Biochemist: The target is a metal-sensitive transcriptional regulator, or possibly one domain of it: MPTHQHHDVKKLCQRINRIEGQLGGIRKMLENDEPCDEIIVQLNSARAALQKISQIVLEDHLDYCVIEALRDREREPQVDSMKRALSQYTKMV

The starting nanobody, numbered sequentially along its chain, is: DVQLVESGGGLVQPGGSLRLSCAYSGSFDILEGVDWYRQAPGKERELVAGIDFGPYPGADSTNYADSVKGRFTISRDSAKNTVYLQMNSLKPEDTAVYYCNAEAFVGGKVSEYWGQGTQVTVSS

Structural biologist: All the structures and binding effects we discuss are predicted by computer rather than measured.

Biochemist: What happens when the nanobody takes D35E in CDR1 and V110R in CDR3?

Structural biologist: The predicted effect is negative, so the starting design remains the parent. Its D35 forms salt bridges with target K11 and R18 and a hydrogen bond with Q14, while V110 rests on target A48 and A49. Glutamate may overreach, or arginine may suit alanines poorly, but the mutant has no reliable pose to show which.

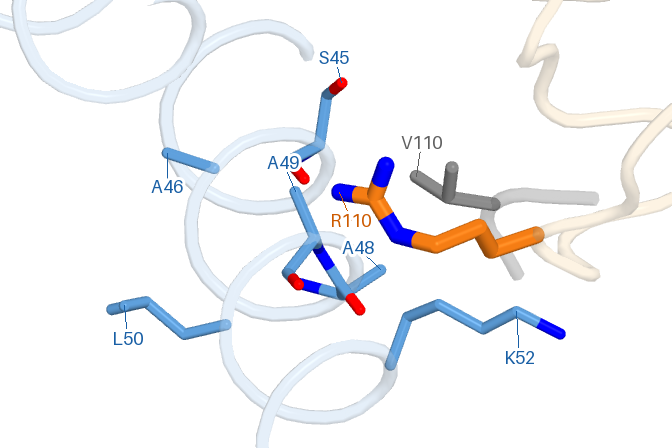
V110R overlaid on the parent's pose near target A48, A49 and K52, with the old side chain gray, the new one orange and target residues blue. In every panel, a dashed line is a polar contact in that particular model; the description keeps to bonds found in a majority of the models.

Biochemist: What about D35Y with E112H in CDR3?

Structural biologist: Computed binding goes down. The parent's E112 forms salt bridges with target K11 and R15, so both mutations remove acids facing a basic patch. That is a plausible cause, though the mutant's placement is uncertain.

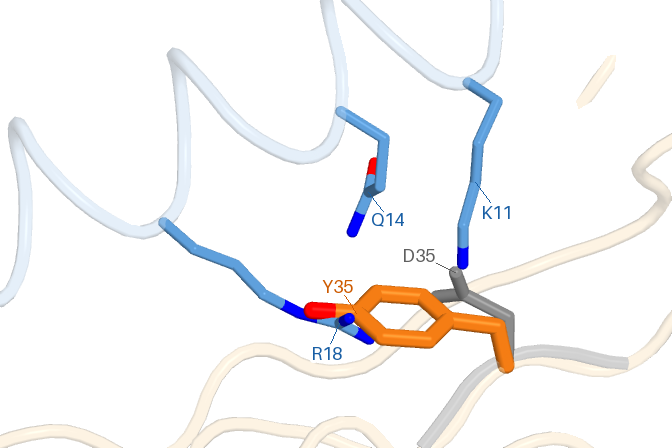
D35Y overlaid on the parent's pose beside target K11, Q14 and R18.

Biochemist: And V110F alone?

Structural biologist: It is predicted to bind more weakly. Phenylalanine is hydrophobic like valine, but its ring may be too bulky against target A48 and A49. Without a dependable pose, that remains an inference.

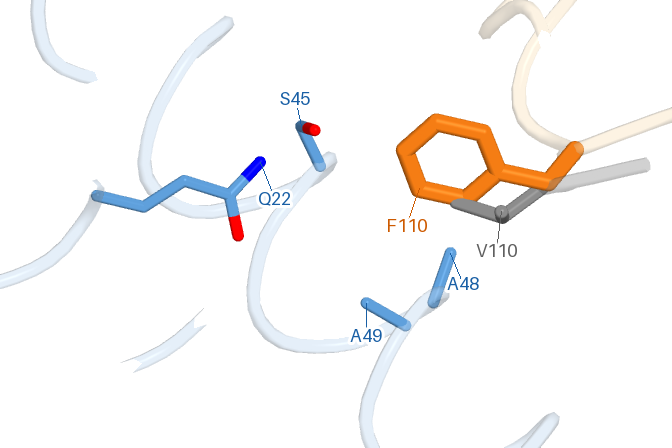
V110F with target S45, A48 and A49.

Biochemist: How do G108L and V110K, both in CDR3, fare?

Structural biologist: The pair is predicted to be deleterious. G108 only grazes target A48, and leucine could restrict the loop's flexibility, while lysine brings a long, charged side chain to valine's alanine patch. The new contacts are unresolved.

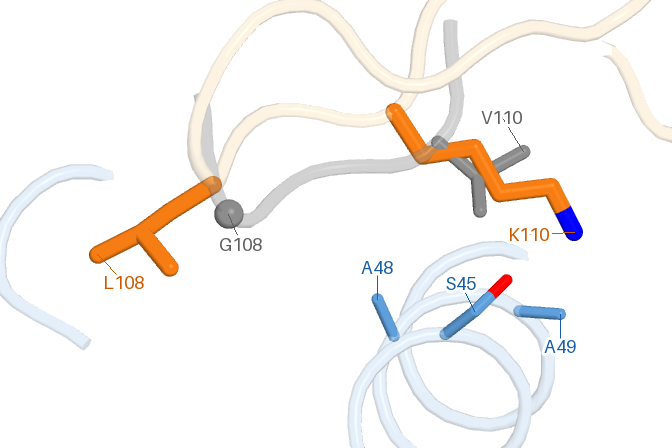
V110K and G108L overlaid on the parent's pose near target S45, A48 and A49.

Biochemist: Suppose we combine Y56D in CDR2 with E112K.

Structural biologist: That has a negative predicted effect. Y56 lies against target K28, and aspartate lacks its broad ring. Lysine at 112 reverses the charge facing target K11 and R15, which could repel them. No convincing arrangement emerges for the complex.

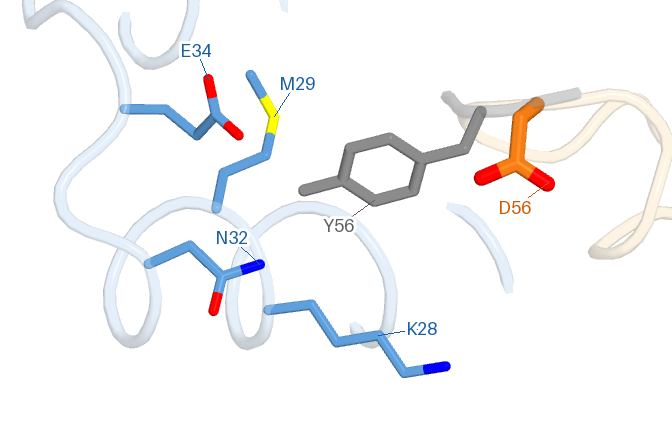
Y56D overlaid on the parent's pose among target K28, M29, N32 and E34.

Biochemist: What do F105S and G108S do in CDR3?

Structural biologist: They lower computed binding. The parent's F105 covers target N44, S45 and A48, a stretch of helix too broad for serine to span. The mutant cannot be placed with confidence, and the serine replacing G108 may contribute too.

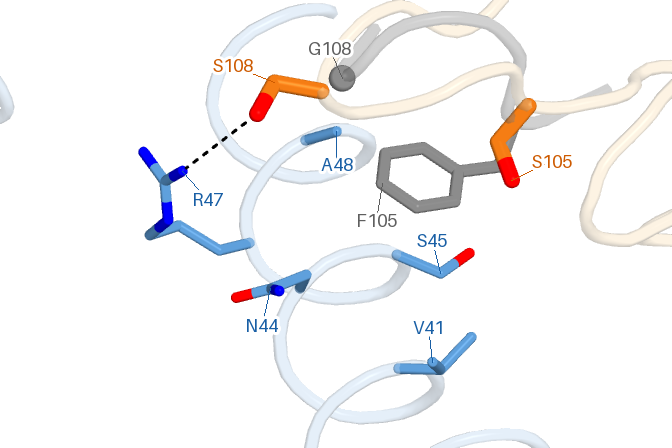
F105S and G108S near target N44, S45 and A48.

Biochemist: Take I30L in CDR1 with G108V.

Structural biologist: This mutant is predicted to bind more weakly. I30 sits against target V41 and Q42, and leucine branches differently, while valine could stiffen the loop near target A48. With the pose in doubt, the contacts don't settle the cause.

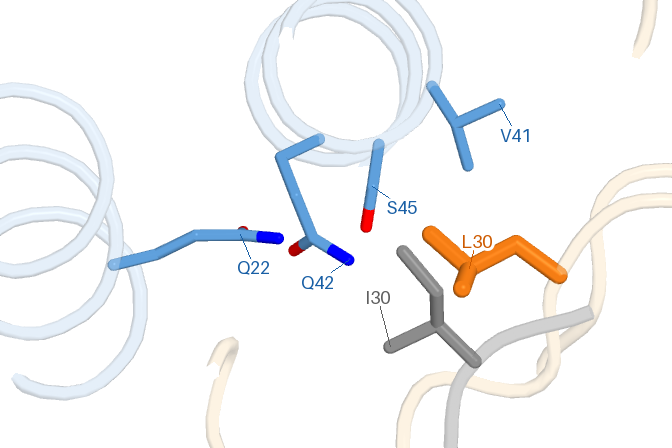
I30L with target V41, Q42 and S45.

Biochemist: How about G33L and D35F in CDR1?

Structural biologist: The predicted effect is negative. G33 just brushes target R18, so leucine might crowd it, and phenylalanine cannot reproduce D35's salt bridges or hydrogen bond. Where this mutant would sit is unclear.

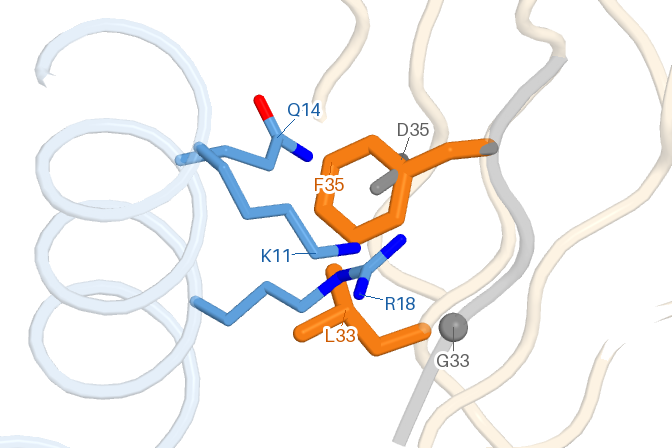
D35F and G33L overlaid on the parent's pose beside target K11, Q14 and R18.

Biochemist: And F105A by itself?

Structural biologist: Computed binding falls, and no trustworthy pose remains. Here the loss belongs to one position. Like serine, alanine is far smaller than phenylalanine, which suggests that the ring's coverage of target N44, S45 and A48 helps seat the nanobody.

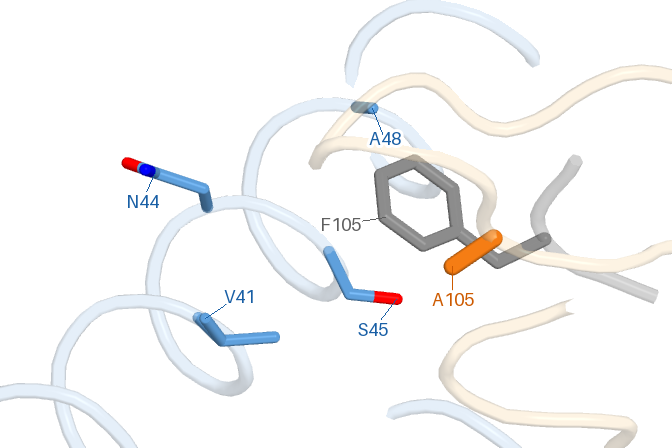
F105A with target V41, N44, S45 and A48.

Biochemist: What comes of N101Q and E103Y in CDR3?

Structural biologist: Together they are predicted to be deleterious. N101 hydrogen-bonds to target K11, and E103 forms salt bridges with K11, R15 and R18 while leaning on R15. Tyrosine removes that central charge and glutamine lengthens the neighbouring amide. Either could matter, as the mutant's contacts are undetermined.

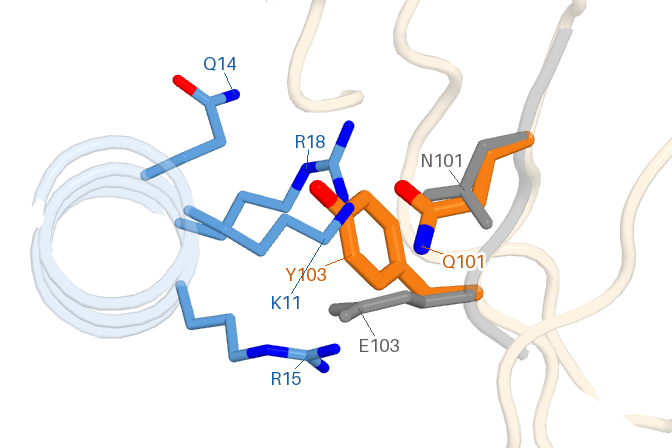
E103Y and N101Q overlaid on the parent's pose near target K11, R15 and R18.

Biochemist: What if I30L is paired with G33R?

Structural biologist: Weaker binding is predicted, with no well-defined pose. Arginine at 33 would bring positive charge close to target R18. Leucine might also fit target V41 and Q42 less well, but I30L never appears alone.

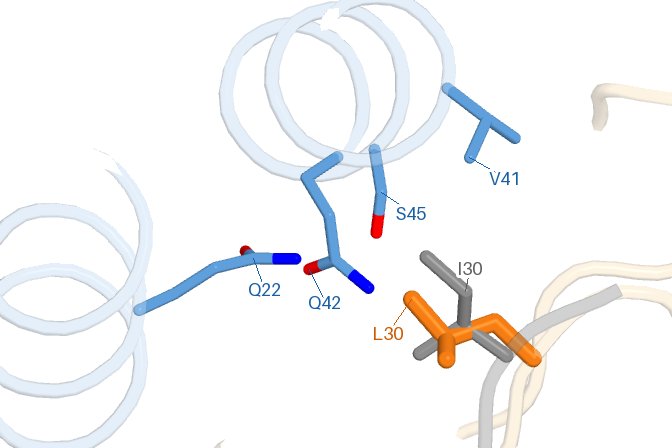
I30L overlaid on the parent's pose near target V41 and Q42.

Biochemist: And I30S with V110D?

Structural biologist: Computed binding goes down. Two hydrophobic side chains become polar, one facing target V41 and Q42, the other A48 and A49. Lost packing is a reasonable guess, although the modelled complex is too uncertain to confirm it.

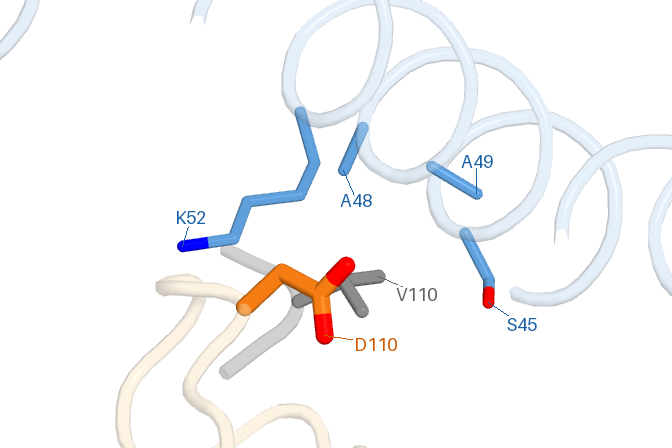
V110D overlaid on the parent's pose near target A48, A49 and K52.

Biochemist: How does P55K in CDR2 fare alongside G108D?

Structural biologist: The effect is predicted to be negative, so the parent is still the starting design. P55 nestles against target G25, where the lack of a side chain allows a close approach. Lysine gives up that compact ring, and aspartate adds charge near target A48. No credible pose separates their effects.

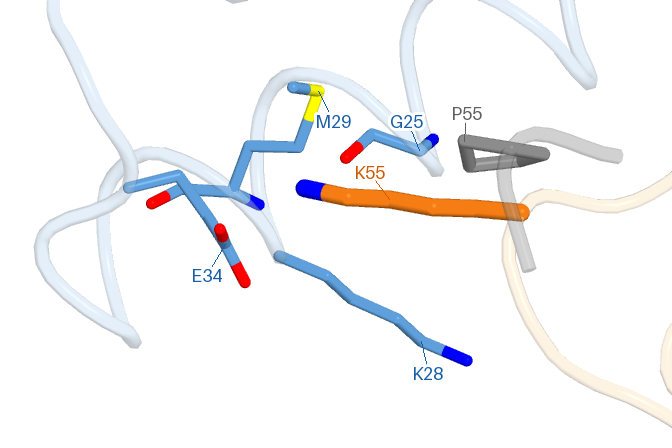
P55K overlaid on the parent's pose near target G25, K28 and M29.

Biochemist: What does E32H in CDR1 do?

Structural biologist: It is predicted to be beneficial, and this mutant becomes the parent. Histidine keeps glutamate's hydrogen bond to target S45 and also packs against that serine. The added contact may explain the gain, which comes even though the nanobody's E103 loses its salt bridge with target K11 and its packing on R15.

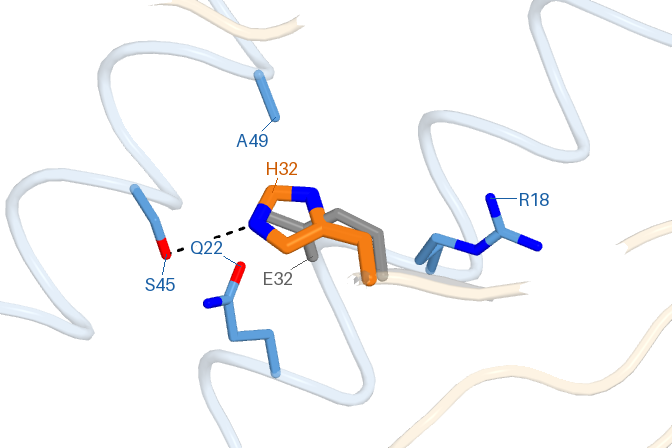
E32H with target R18, Q22 and S45.

Biochemist: On that parent, what about S111D and E112D in CDR3?

Structural biologist: The mutant is predicted to bind more tightly, and both mutations carry forward. S111 has no stable contact, whereas D111 forms a salt bridge with target K52. The shorter D112 keeps the bridge to target R15 but loses K11, and the nanobody's framework Y37 loses a hydrogen bond to K11 too. Reaching K52 may outweigh those losses, though neither mutation is seen alone.

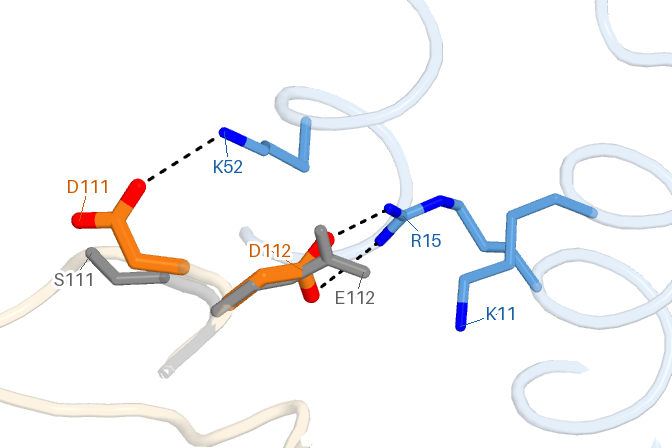
S111D and E112D with target K11, R15 and K52.

Biochemist: And adding H32R and N101D?

Structural biologist: Computed binding goes up, making this the parent. Where H32 rests on target S45, the longer arginine hydrogen-bonds to both Q22 and S45. D101 turns asparagine's hydrogen bond with target K11 into a salt bridge. K11 also gains a bridge from D112 and packing from Y37, while the nanobody's P55 and Y56 lose their packing on target Q42 and K28, respectively. The credit belongs to the pair.

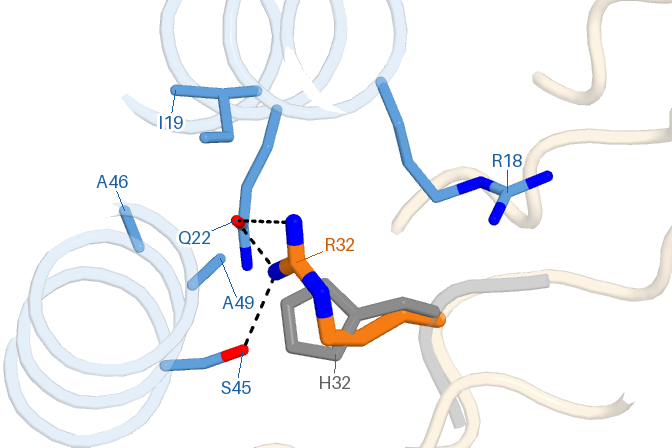
H32R with target R18, Q22 and S45.

Biochemist: What happens with R32T?

Structural biologist: It is predicted to be deleterious, so R32 stays. Threonine makes only glancing contact with target R18, Q22 and S45, and is probably too short to keep arginine's hydrogen bonds. The nanobody's Y37 also stops packing on target K11, although E103 gains a salt bridge with R15.

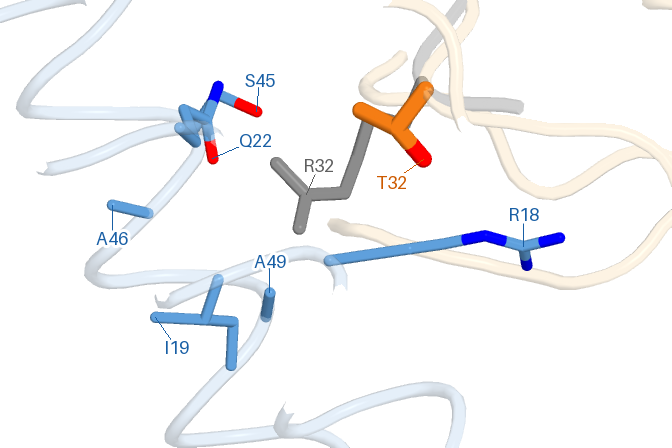
R32T with target R18, Q22 and S45.

Biochemist: Which design is best overall?

Structural biologist: The one with E32R, N101D, S111D and E112D relative to the start. Its computed binding is far better, and its predicted interface is moderately confident. Its sequence is: DVQLVESGGGLVQPGGSLRLSCAYSGSFDILRGVDWYRQAPGKERELVAGIDFGPYPGADSTNYADSVKGRFTISRDSAKNTVYLQMNSLKPEDTAVYYCDAEAFVGGKVDDYWGQGTQVTVSS

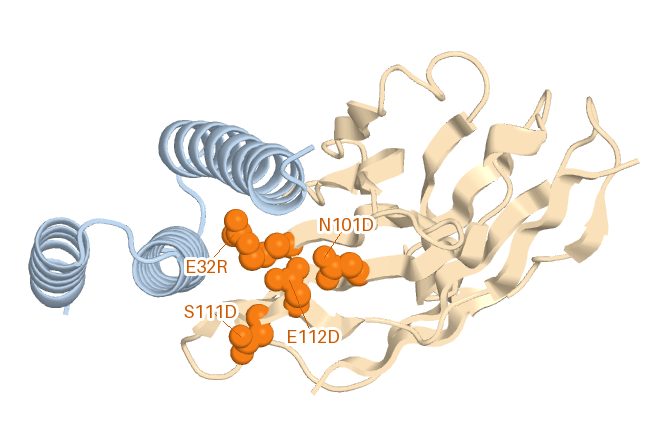
The final complex, with the target pale blue, the nanobody pale orange and side chains that differ from the start as orange spheres.

Biochemist: So what does this target want from a binder?

Structural biologist: The predictions favor acids facing its basic residues. The nanobody's D35, D52 and E103 meet target R18, D101 meets K11, D112 meets K11 and R15, and D111 reaches K52. At position 32 they favor a long hydrogen-bond donor spanning target Q22 and S45.

They also favor keeping the hydrophobic contacts: I30 on target V41 and Q42, the F105 ring across V41, N44, S45 and A48, and compact V110 against A48, A49 and K52. In CDR2, P55 rests on target G25 and M29, while Y56 packs near M29 and hydrogen-bonds to N32 and E34. Framework residues add contacts, with Y37 on target K11 and L47 and N63 on Q14.

The clearest things to avoid, because single mutations show them, are alanine at 105, phenylalanine at 110 and threonine at 32. On the weaker evidence of paired mutations, the predictions also disfavor charge at 110, replacing the glycines at 33 and 108, and removing or reversing the negative charges that face the target's basic patch.